# Side chains at the interface of a phosphatase minibinder

The starting design is a helical minibinder of 92 residues that rests its second and fourth helices against a protein-tyrosine-phosphatase from Gammaproteobacteria. All structures and binding outcomes here are computed predictions, not laboratory measurements.

Target sequence: MKKVLVVCLGNICRSPTAEAVLKAKVAERKVAIEVDSAGTIGYHAGSPPDKRSQAAGLKRGYSFNGMKSRQVSLHDFDYFDLILAADKSNLADLTALCPSHLQYKLALFLSYGNSVTDEIPDPYYGGENGFEHVVDLIEEASEAILDTL

Starting binder: NLLKFYNKKNEKENKKVLKEIEEEMKKVDPYEPDPVLAEYLLGMSLEEALSLAAFLIIEYAKEGKKDMIKLIESMVRTKIKQVIEELEKESQ

Folding the sequences together gives this model.
């Protein structure tokens, strides 16, 4: 069974949304893929996803039930087969932490699919339209990610 | 206006203003004060936002609060993008 981790800064907006979308598509495809999310920092550890992210995802039928923020750990690099960063800053932080022989597991989330942008923008400090845009980007790339697993 | 105190060279006054800002953020949202801080930074000029961010990063570095520094970096990146976008629209 393949195991995928999605990582952003705080694990309250982008990576929980990606986890929710991927889980829904995994269930729809009836494949055995484990999906989780984490943050590069633990500032929000234990908190549920941002309510604005939840609202945007719920409008499209995605579930955030039971999700709580956590910081990425060294165990994650051994456990997960593919570790997908939301942006280049996240990827740099993961690369600095990841043992060199496991760094082949790291990639940008939007490096999959046909997106014209390679980073999921951080909507946390932006306007409400940013959360919808994040879901759009994640949906498209998620199909491509699952096609490669 | 609490933001004017960040231009002072008096370290005691700066610490007092920092504490006042932290207390003000917690009054608005005791569980997630970082969005409140972001509203301060995004609502001021770029020059003022960079001065405040530099001050906060230095003080939080002294306290070993690495997570707060990463959050402030994210806020600054957002502010810079907003200013650049505004300037590009004005040149249209």
């Amino acid at each position: 069974m393949k195991k995928v981790l999605v990582v952003c800064l705080g694990n309250i907006c982008r990576s929980p949304t990606a986890e929710a979308v991927l889980k829904a598509k995994v269930a729809e495809r009836k494949v055995a893929i484990e999906v989780d999310s984490a943050g590069t920092i633990g500032y929000h550890a234990g908190s549920p996803p941002d309510k604005r992210s939840q609202a945007a995802g719920l409008k499209r039928g995605y579930s955030f039930n039971g999700m709580k923020s956590r910081q990425v750990s060294l165990h994650d690099f051994d456990y997960f087969d593919l570790i997908l960063a939301a942006d280049k800053s996240n990827l740099a932080d993961l690369t600095a932490l990841c043992p060199s022989h496991l760094q082949y597991k790291l990639a940008l989330f939007l490096s999959y699919g046909n997106s014209v942008t390679d980073e999921i923008p951080d909507p946390y400090y932006g306007g409400e339209n940013g959360f919808e845009h994040v879901v759009d980007l994640i949906e498209e790339a998620s199909e491509a990610i699952l096609d490669t697993l | 206006n609490l933001l004017k105190f960040y231009n002072k060279k008096n370290e005691k006054e700066n610490k007092k203003v920092l504490k006042e800002i932290e207390e003000e953020m917690k009054k608005v949202d005791p569980y997630e004060p970082d969005p409140v801080l972001a509203e301060y930074l995004l609502g001021m000029s770029l020059e003022e936002a960079l001065s405040l961010a530099a001050f906060l990063i230095i003080e939080y570095a002294k306290e070993g609060k690495k997570d707060m520094i990463k959050l402030i970096e994210s806020m600054v990146r957002t502010k810079i993008k907003q200013v650049i976008e505004e300037l590009e629209k004005e040149s249209q």

On binder helix 2, Asp34 lies against target Tyr43 and Tyr124 and hydrogen-bonds to Tyr124 and Tyr125. Binder Pro35 meets target Tyr124, while binder Ala38 and Leu42 meet Tyr125.

On helix 4, Asp67, Met68, Lys70 and Leu71 cover the target loop bearing Ile41 and Tyr43. Asp67 hydrogen-bonds to that loop's backbone, and Lys70 forms a salt bridge with target Asp93. Farther along, binder Ser74 hydrogen-bonds to target Asp122, and binder Met75 touches target Tyr125.

Each round makes replacements in the baseline, the best binder so far.

## Helix 2 and the facing side of helix 4

Does changing aspartate 34 to valine, proline 35 to tyrosine, aspartate 67 to isoleucine and leucine 71 to valine make a better or a worse binder?

A far worse one, by prediction, and the baseline stands. The variant has no reliable placement on the target. Valine and isoleucine cannot supply the aspartates' side-chain hydrogen bonds, which may matter, but the four replacements cannot be judged separately.

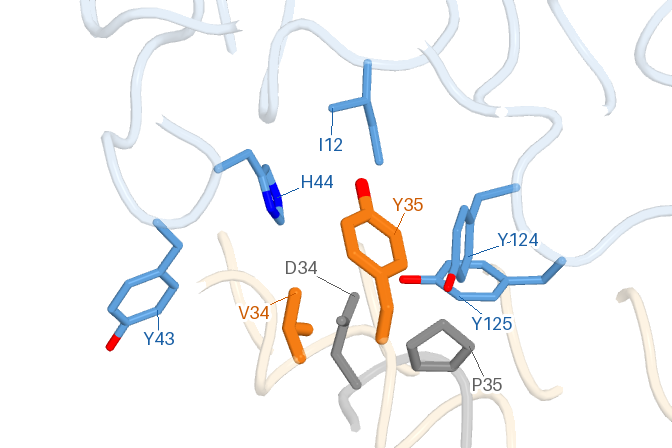
Aspartate 34 to valine and proline 35 to tyrosine near target Tyr43, Tyr124 and Tyr125, with old side chains gray, new ones orange and target residues blue. Dashes in these pictures mark polar contacts in a single prediction; the text counts only contacts that most of the models share.

How would you rate tyrosine 31 to asparagine as a modification to binding?

Neutral, according to the prediction, so it is not kept. Neither the aromatic ring nor the small amide holds a lasting target contact from this helix 2 position, which fits the lack of effect.

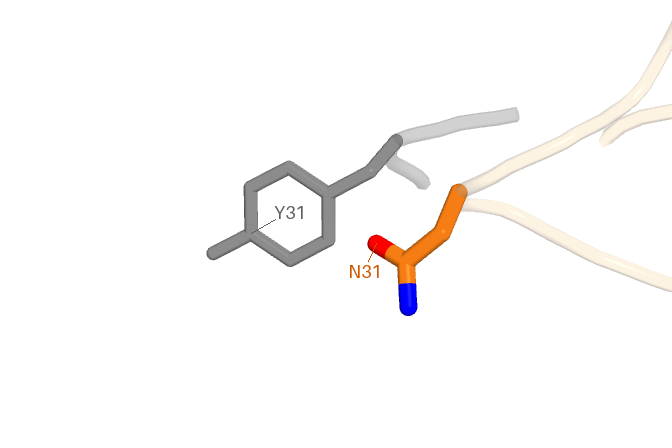
Tyrosine 31 to asparagine, with no target residue near enough to draw.

Which word describes the binding consequence of leucine 71 to phenylalanine?

Decline, and the predicted drop is large. Leucine, which is retained, fits against target Ile41 and Tyr43, whereas the variant finds no convincing bound arrangement. Both side chains are hydrophobic, so the likely trouble is a rigid ring too bulky for the space.

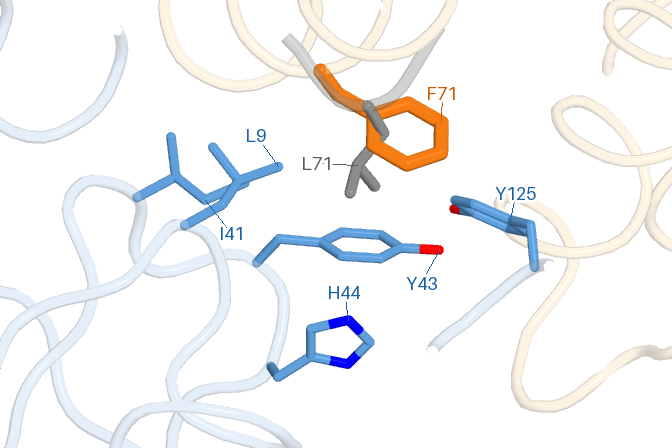
Leucine 71 to phenylalanine beside target Leu9, Ile41, Tyr43 and Tyr125.

Better, worse or tie: which tag suits aspartate 34 to glutamate, leucine 42 to tyrosine, aspartate 67 to glutamine and leucine 71 to valine?

Worse, by a wide computed margin, and nothing carries forward. The original residues touch target Ile41, Tyr43, Tyr124 and Tyr125, but how the variant sits is uncertain. Longer side chains at 34 and 67 might misplace hydrogen bonds, and valine might underfill position 71, though neither idea is tested alone.

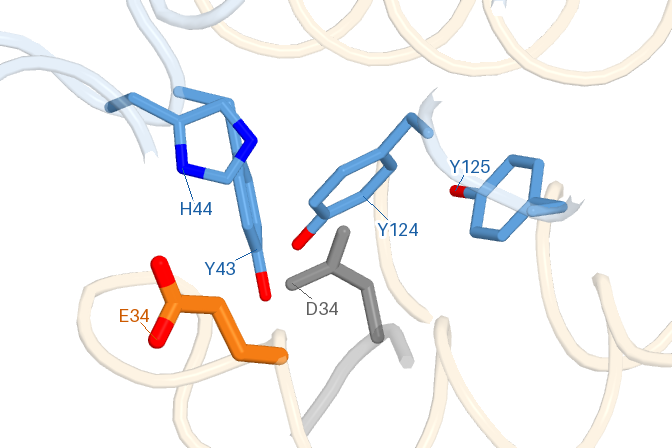
Aspartate 34 to glutamate, overlaid on the baseline's pose, near target Tyr43, His44, Tyr124 and Tyr125.

## Around the target's tyrosines

What happens to binding on changing proline 35 to leucine?

It is predicted to go up, and this variant becomes the baseline. Proline touches only target Tyr124, while leucine reaches Tyr125 as well. Its longer hydrophobic side chain probably covers the neighboring rings more fully. Binder Asp34 also trades its hydrogen bond to target Tyr125 for one to His44.

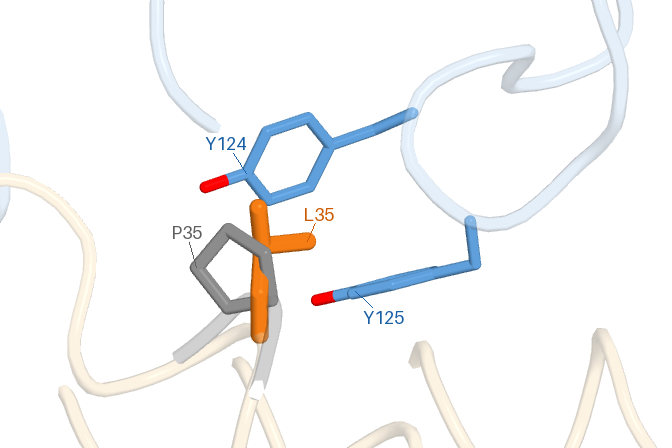
Proline 35 to leucine beside target Tyr124 and Tyr125.

True or false: relative to the baseline, methionine 68 to lysine would favor binding?

False; it is expected to disfavor binding, so methionine stays. Either side chain lies against target Tyr43, but with lysine the adjacent binder Asp67 loses its packing there. This suggests that an uncharged, hydrophobic neighbor suits the ring better.

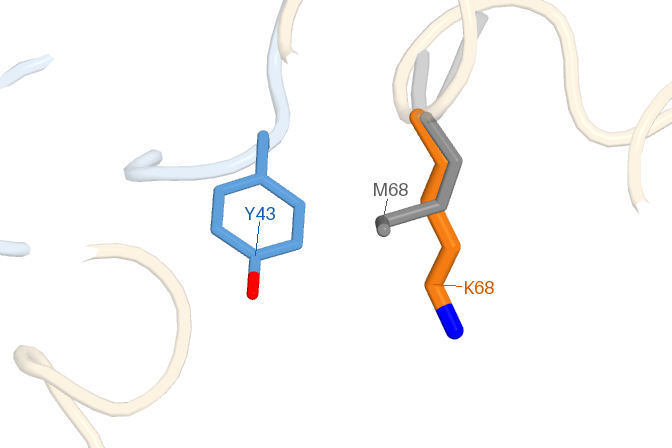
Methionine 68 to lysine beside target Tyr43.

Would you judge that aspartate 34 to proline gives a better or a worse binder?

Neither; modelled binding stays comparable, and the baseline is unchanged. Proline keeps the packing against target Tyr43 and Tyr124 but gives up the hydrogen bonds to His44 and Tyr124, and binder Leu35 loses touch with target Tyr125. Those bonds appear dispensable here, perhaps because proline's rigidity compensates.

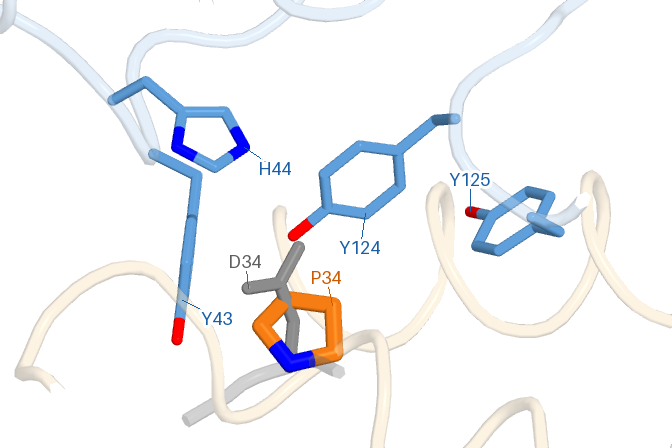
Aspartate 34 to proline among target Tyr43, His44, Tyr124 and Tyr125.

What rating would you give aspartate 34 to methionine, aspartate 67 to tryptophan, arginine 77 to asparagine and threonine 78 to asparagine?

Harmful, severely so in the prediction, and the set is dropped. In the baseline, binder Asp34 hydrogen-bonds to target His44 and Tyr124, Asp67 to the backbone of target Tyr43, and Arg77 to target Ser89, while binder Thr78 grazes target Tyr125. The variant cannot be placed with confidence. Lost polar contacts and tryptophan's bulk are both plausible causes.

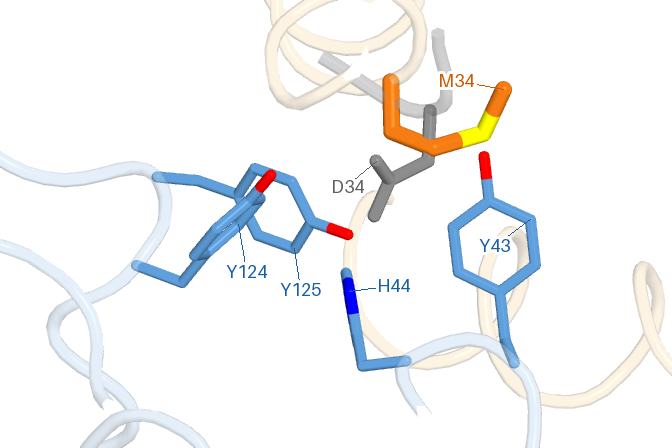
Aspartate 34 to methionine near target Tyr43, His44, Tyr124 and Tyr125.

What binding consequence follows from proline 33 to aspartate, alanine 38 to valine, leucine 42 to arginine and serine 74 to methionine?

None is predicted, and the baseline holds. Binder Asp33 hydrogen-bonds to target Tyr43, which proline only brushes. Val38 keeps alanine's contact with target Tyr125, and Arg42 bonds to that tyrosine's backbone in place of leucine's packing. Met74 exchanges serine's hydrogen bond to target Asp122 for packing against Leu9, Asp122 and Tyr125. Gains and losses may cancel.

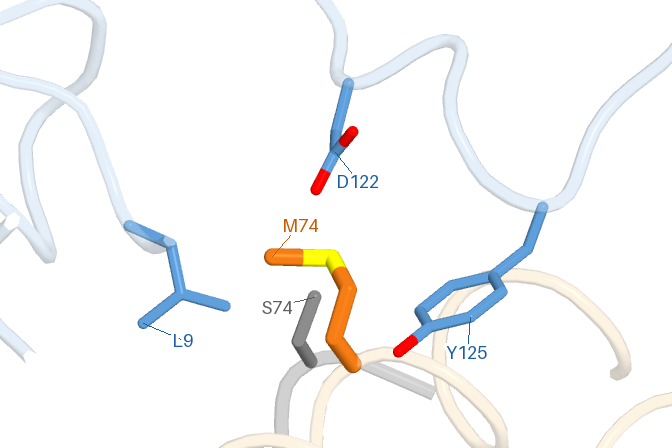
Serine 74 to methionine beside target Leu9, Asp122 and Tyr125.

## The early turns of helix 2 and their neighbors

Which tag fits tyrosine 31 to asparagine together with aspartate 34 to proline: better, worse or tie?

Worse, as computed, so the pair is set aside. Position 31 loses a faint contact with target His44. Pro34 lacks aspartate's hydrogen bonds and touches only target Tyr43, and binder Leu35 leaves target Tyr125. New hydrogen bonds, from binder Glu32 to target Tyr124 and from binder Ser74 and the Leu71 backbone to target Tyr125, apparently do not compensate. Each replacement looks neutral alone, though on different baselines.

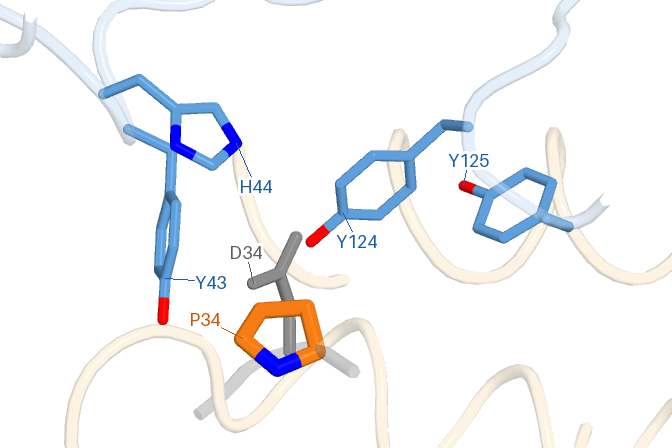
Aspartate 34 to proline with target Tyr43, His44, Tyr124 and Tyr125.

How does binding respond to changing glutamate 32 to alanine?

It is expected to stay put, and glutamate remains. Glutamate only skims target Tyr124, and alanine skims His44 and Tyr124. Binder Tyr31 gains contact with target Gly46 and Pro48, and binder Pro33 with target Tyr43, but these additions seem to count for little.

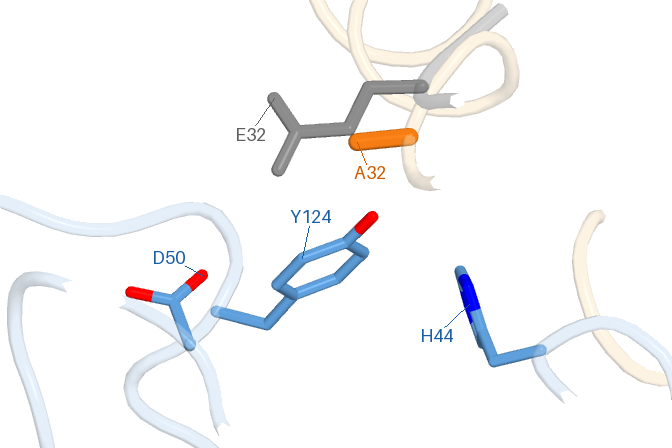
Glutamate 32 to alanine near target His44, Asp50 and Tyr124.

True or false: aspartate 34 to leucine with methionine 68 to arginine would favor binding over the baseline?

False; predicted binding is far weaker, and neither is kept. Leu34 still meets target Tyr43 and Tyr124 but makes no hydrogen bonds, Arg68 still meets Tyr43, and binder Leu35 loses target Tyr125. The result echoes lysine at 68, suggesting that positive charge is unwelcome there, although Leu34 may share the blame.

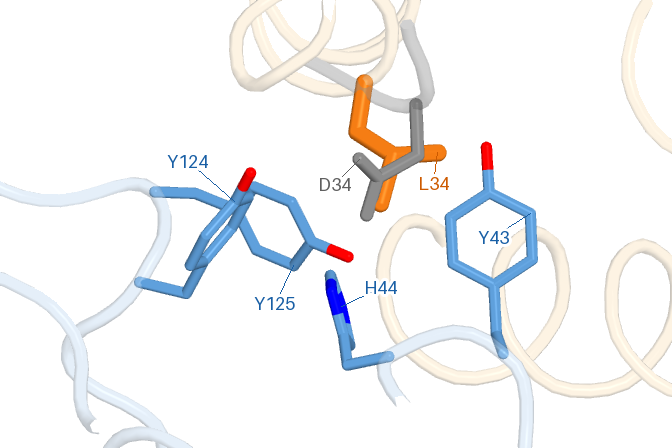
Aspartate 34 to leucine among target Tyr43, His44, Tyr124 and Tyr125.

## Across both helices

Is the binder better or worse after proline 33 to phenylalanine, aspartate 34 to proline, leucine 71 to isoleucine and methionine 75 to isoleucine?

Better, by prediction, and all four enter the baseline. Packing partners stay the same: Phe33 grazes target Tyr43, Pro34 meets Tyr43 and Tyr124, Ile71 meets Ile41 and Tyr43, and Ile75 meets Tyr125. Aspartate's hydrogen bonds go, but the backbone of binder Pro30 now bonds to target Tyr43, and binder Tyr31 and Arg77 settle against target His44 and Ser89, respectively. The overall fit may be closer, though no single replacement can take the credit.

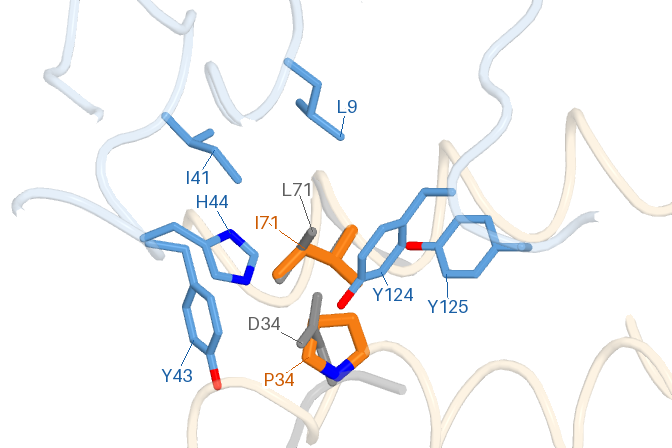
Aspartate 34 to proline and leucine 71 to isoleucine near target Ile41, Tyr43, Tyr124 and Tyr125.

How would you rate tyrosine 31 to asparagine combined with isoleucine 84 to glutamate?

Beneficial, as modelled, and both carry forward. Tyr31 rests against target His44 and Ser47, with a backbone hydrogen bond to His44; Asn31 instead hydrogen-bonds to Ser47, whose hydroxyl suits an amide. Binder Pro34 shifts from target Tyr124 to Tyr125. Position 84, on helix 4, has no persistent target contact before or after, so contacts do not explain its role. Asn31 has now appeared in neutral, worse and better variants, so the gain may depend on its surroundings or on Glu84.

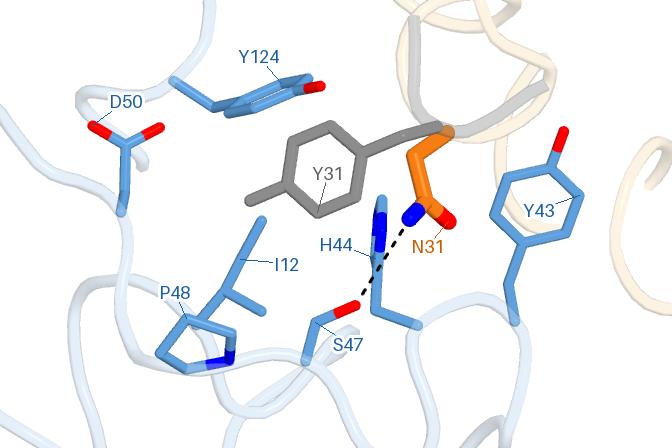
Tyrosine 31 to asparagine near target His44, Ser47 and Pro48.

Which word sums up the effect of phenylalanine 33 to isoleucine, leucine 42 to isoleucine, lysine 70 to methionine and threonine 78 to isoleucine?

Decline, a steep one in predicted binding, so the baseline stands. Beforehand, binder Phe33 and Thr78 lightly touch target Tyr43 and Tyr125, respectively, Leu42 lies against Tyr125, and Lys70 contacts target Ile41 and Asp93. Afterward, no dependable pose emerges. Methionine cannot form lysine's salt bridge, a plausible cause that this round does not isolate.

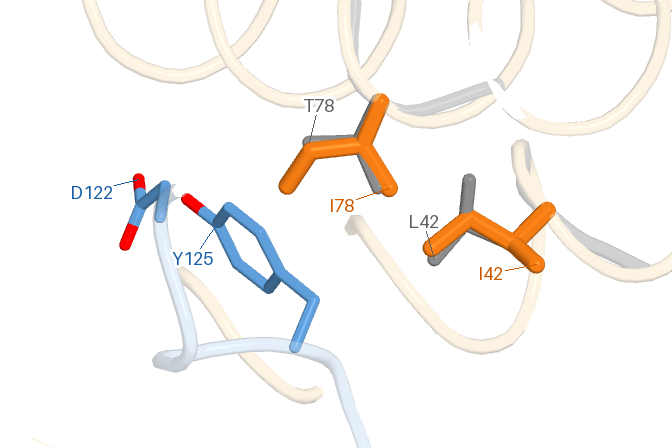
Threonine 78 to isoleucine and leucine 42 to isoleucine, overlaid on the baseline's pose, near target Asp122 and Tyr125.

## The whole interface

The best design overall carries Asn31, Phe33, Pro34, Leu35, Ile71, Ile75 and Glu84. It is predicted to bind far better than the starting design, with a confidently modelled interface.

Final binder: NLLKFYNKKNEKENKKVLKEIEEEMKKVDPNEFPLVLAEYLLGMSLEEALSLAAFLIIEYAKEGKKDMIKIIESIVRTKIKQVEEELEKESQ

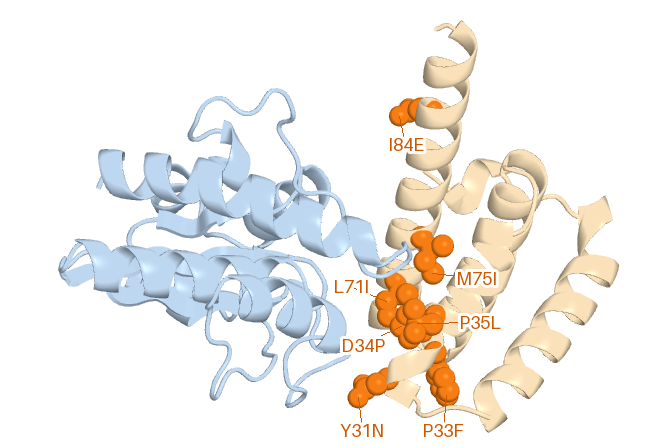
The final complex, with the target pale blue, the binder pale orange and side chains that differ from the start as orange spheres.

The predictions favor hydrophobic cover for the target's loop tyrosines. On helix 2, Pro34 spans target Tyr43 and Tyr125, Ala38 and Leu42 meet Tyr125, and Leu35, the only replacement that helps when tested alone, bridges Tyr124 and Tyr125. On helix 4, they favor methionine at 68 against target Tyr43, leucine or isoleucine at 71 against Ile41 and Tyr43, and methionine or isoleucine at 75 against Tyr125.

Polar contacts surround this patch: binder Asn31 with target Ser47, Asp67 with the target's Tyr43 backbone, Arg77 with target Ser89, and salt bridges from Lys70 and Lys81 to target Asp93 and Glu119. Keeping Asp67 and Lys70 looks prudent, although the evidence comes only from combined replacements. The predictions argue against a bulky ring at 71, positive charge at 68, and assuming that individually neutral replacements stay neutral together.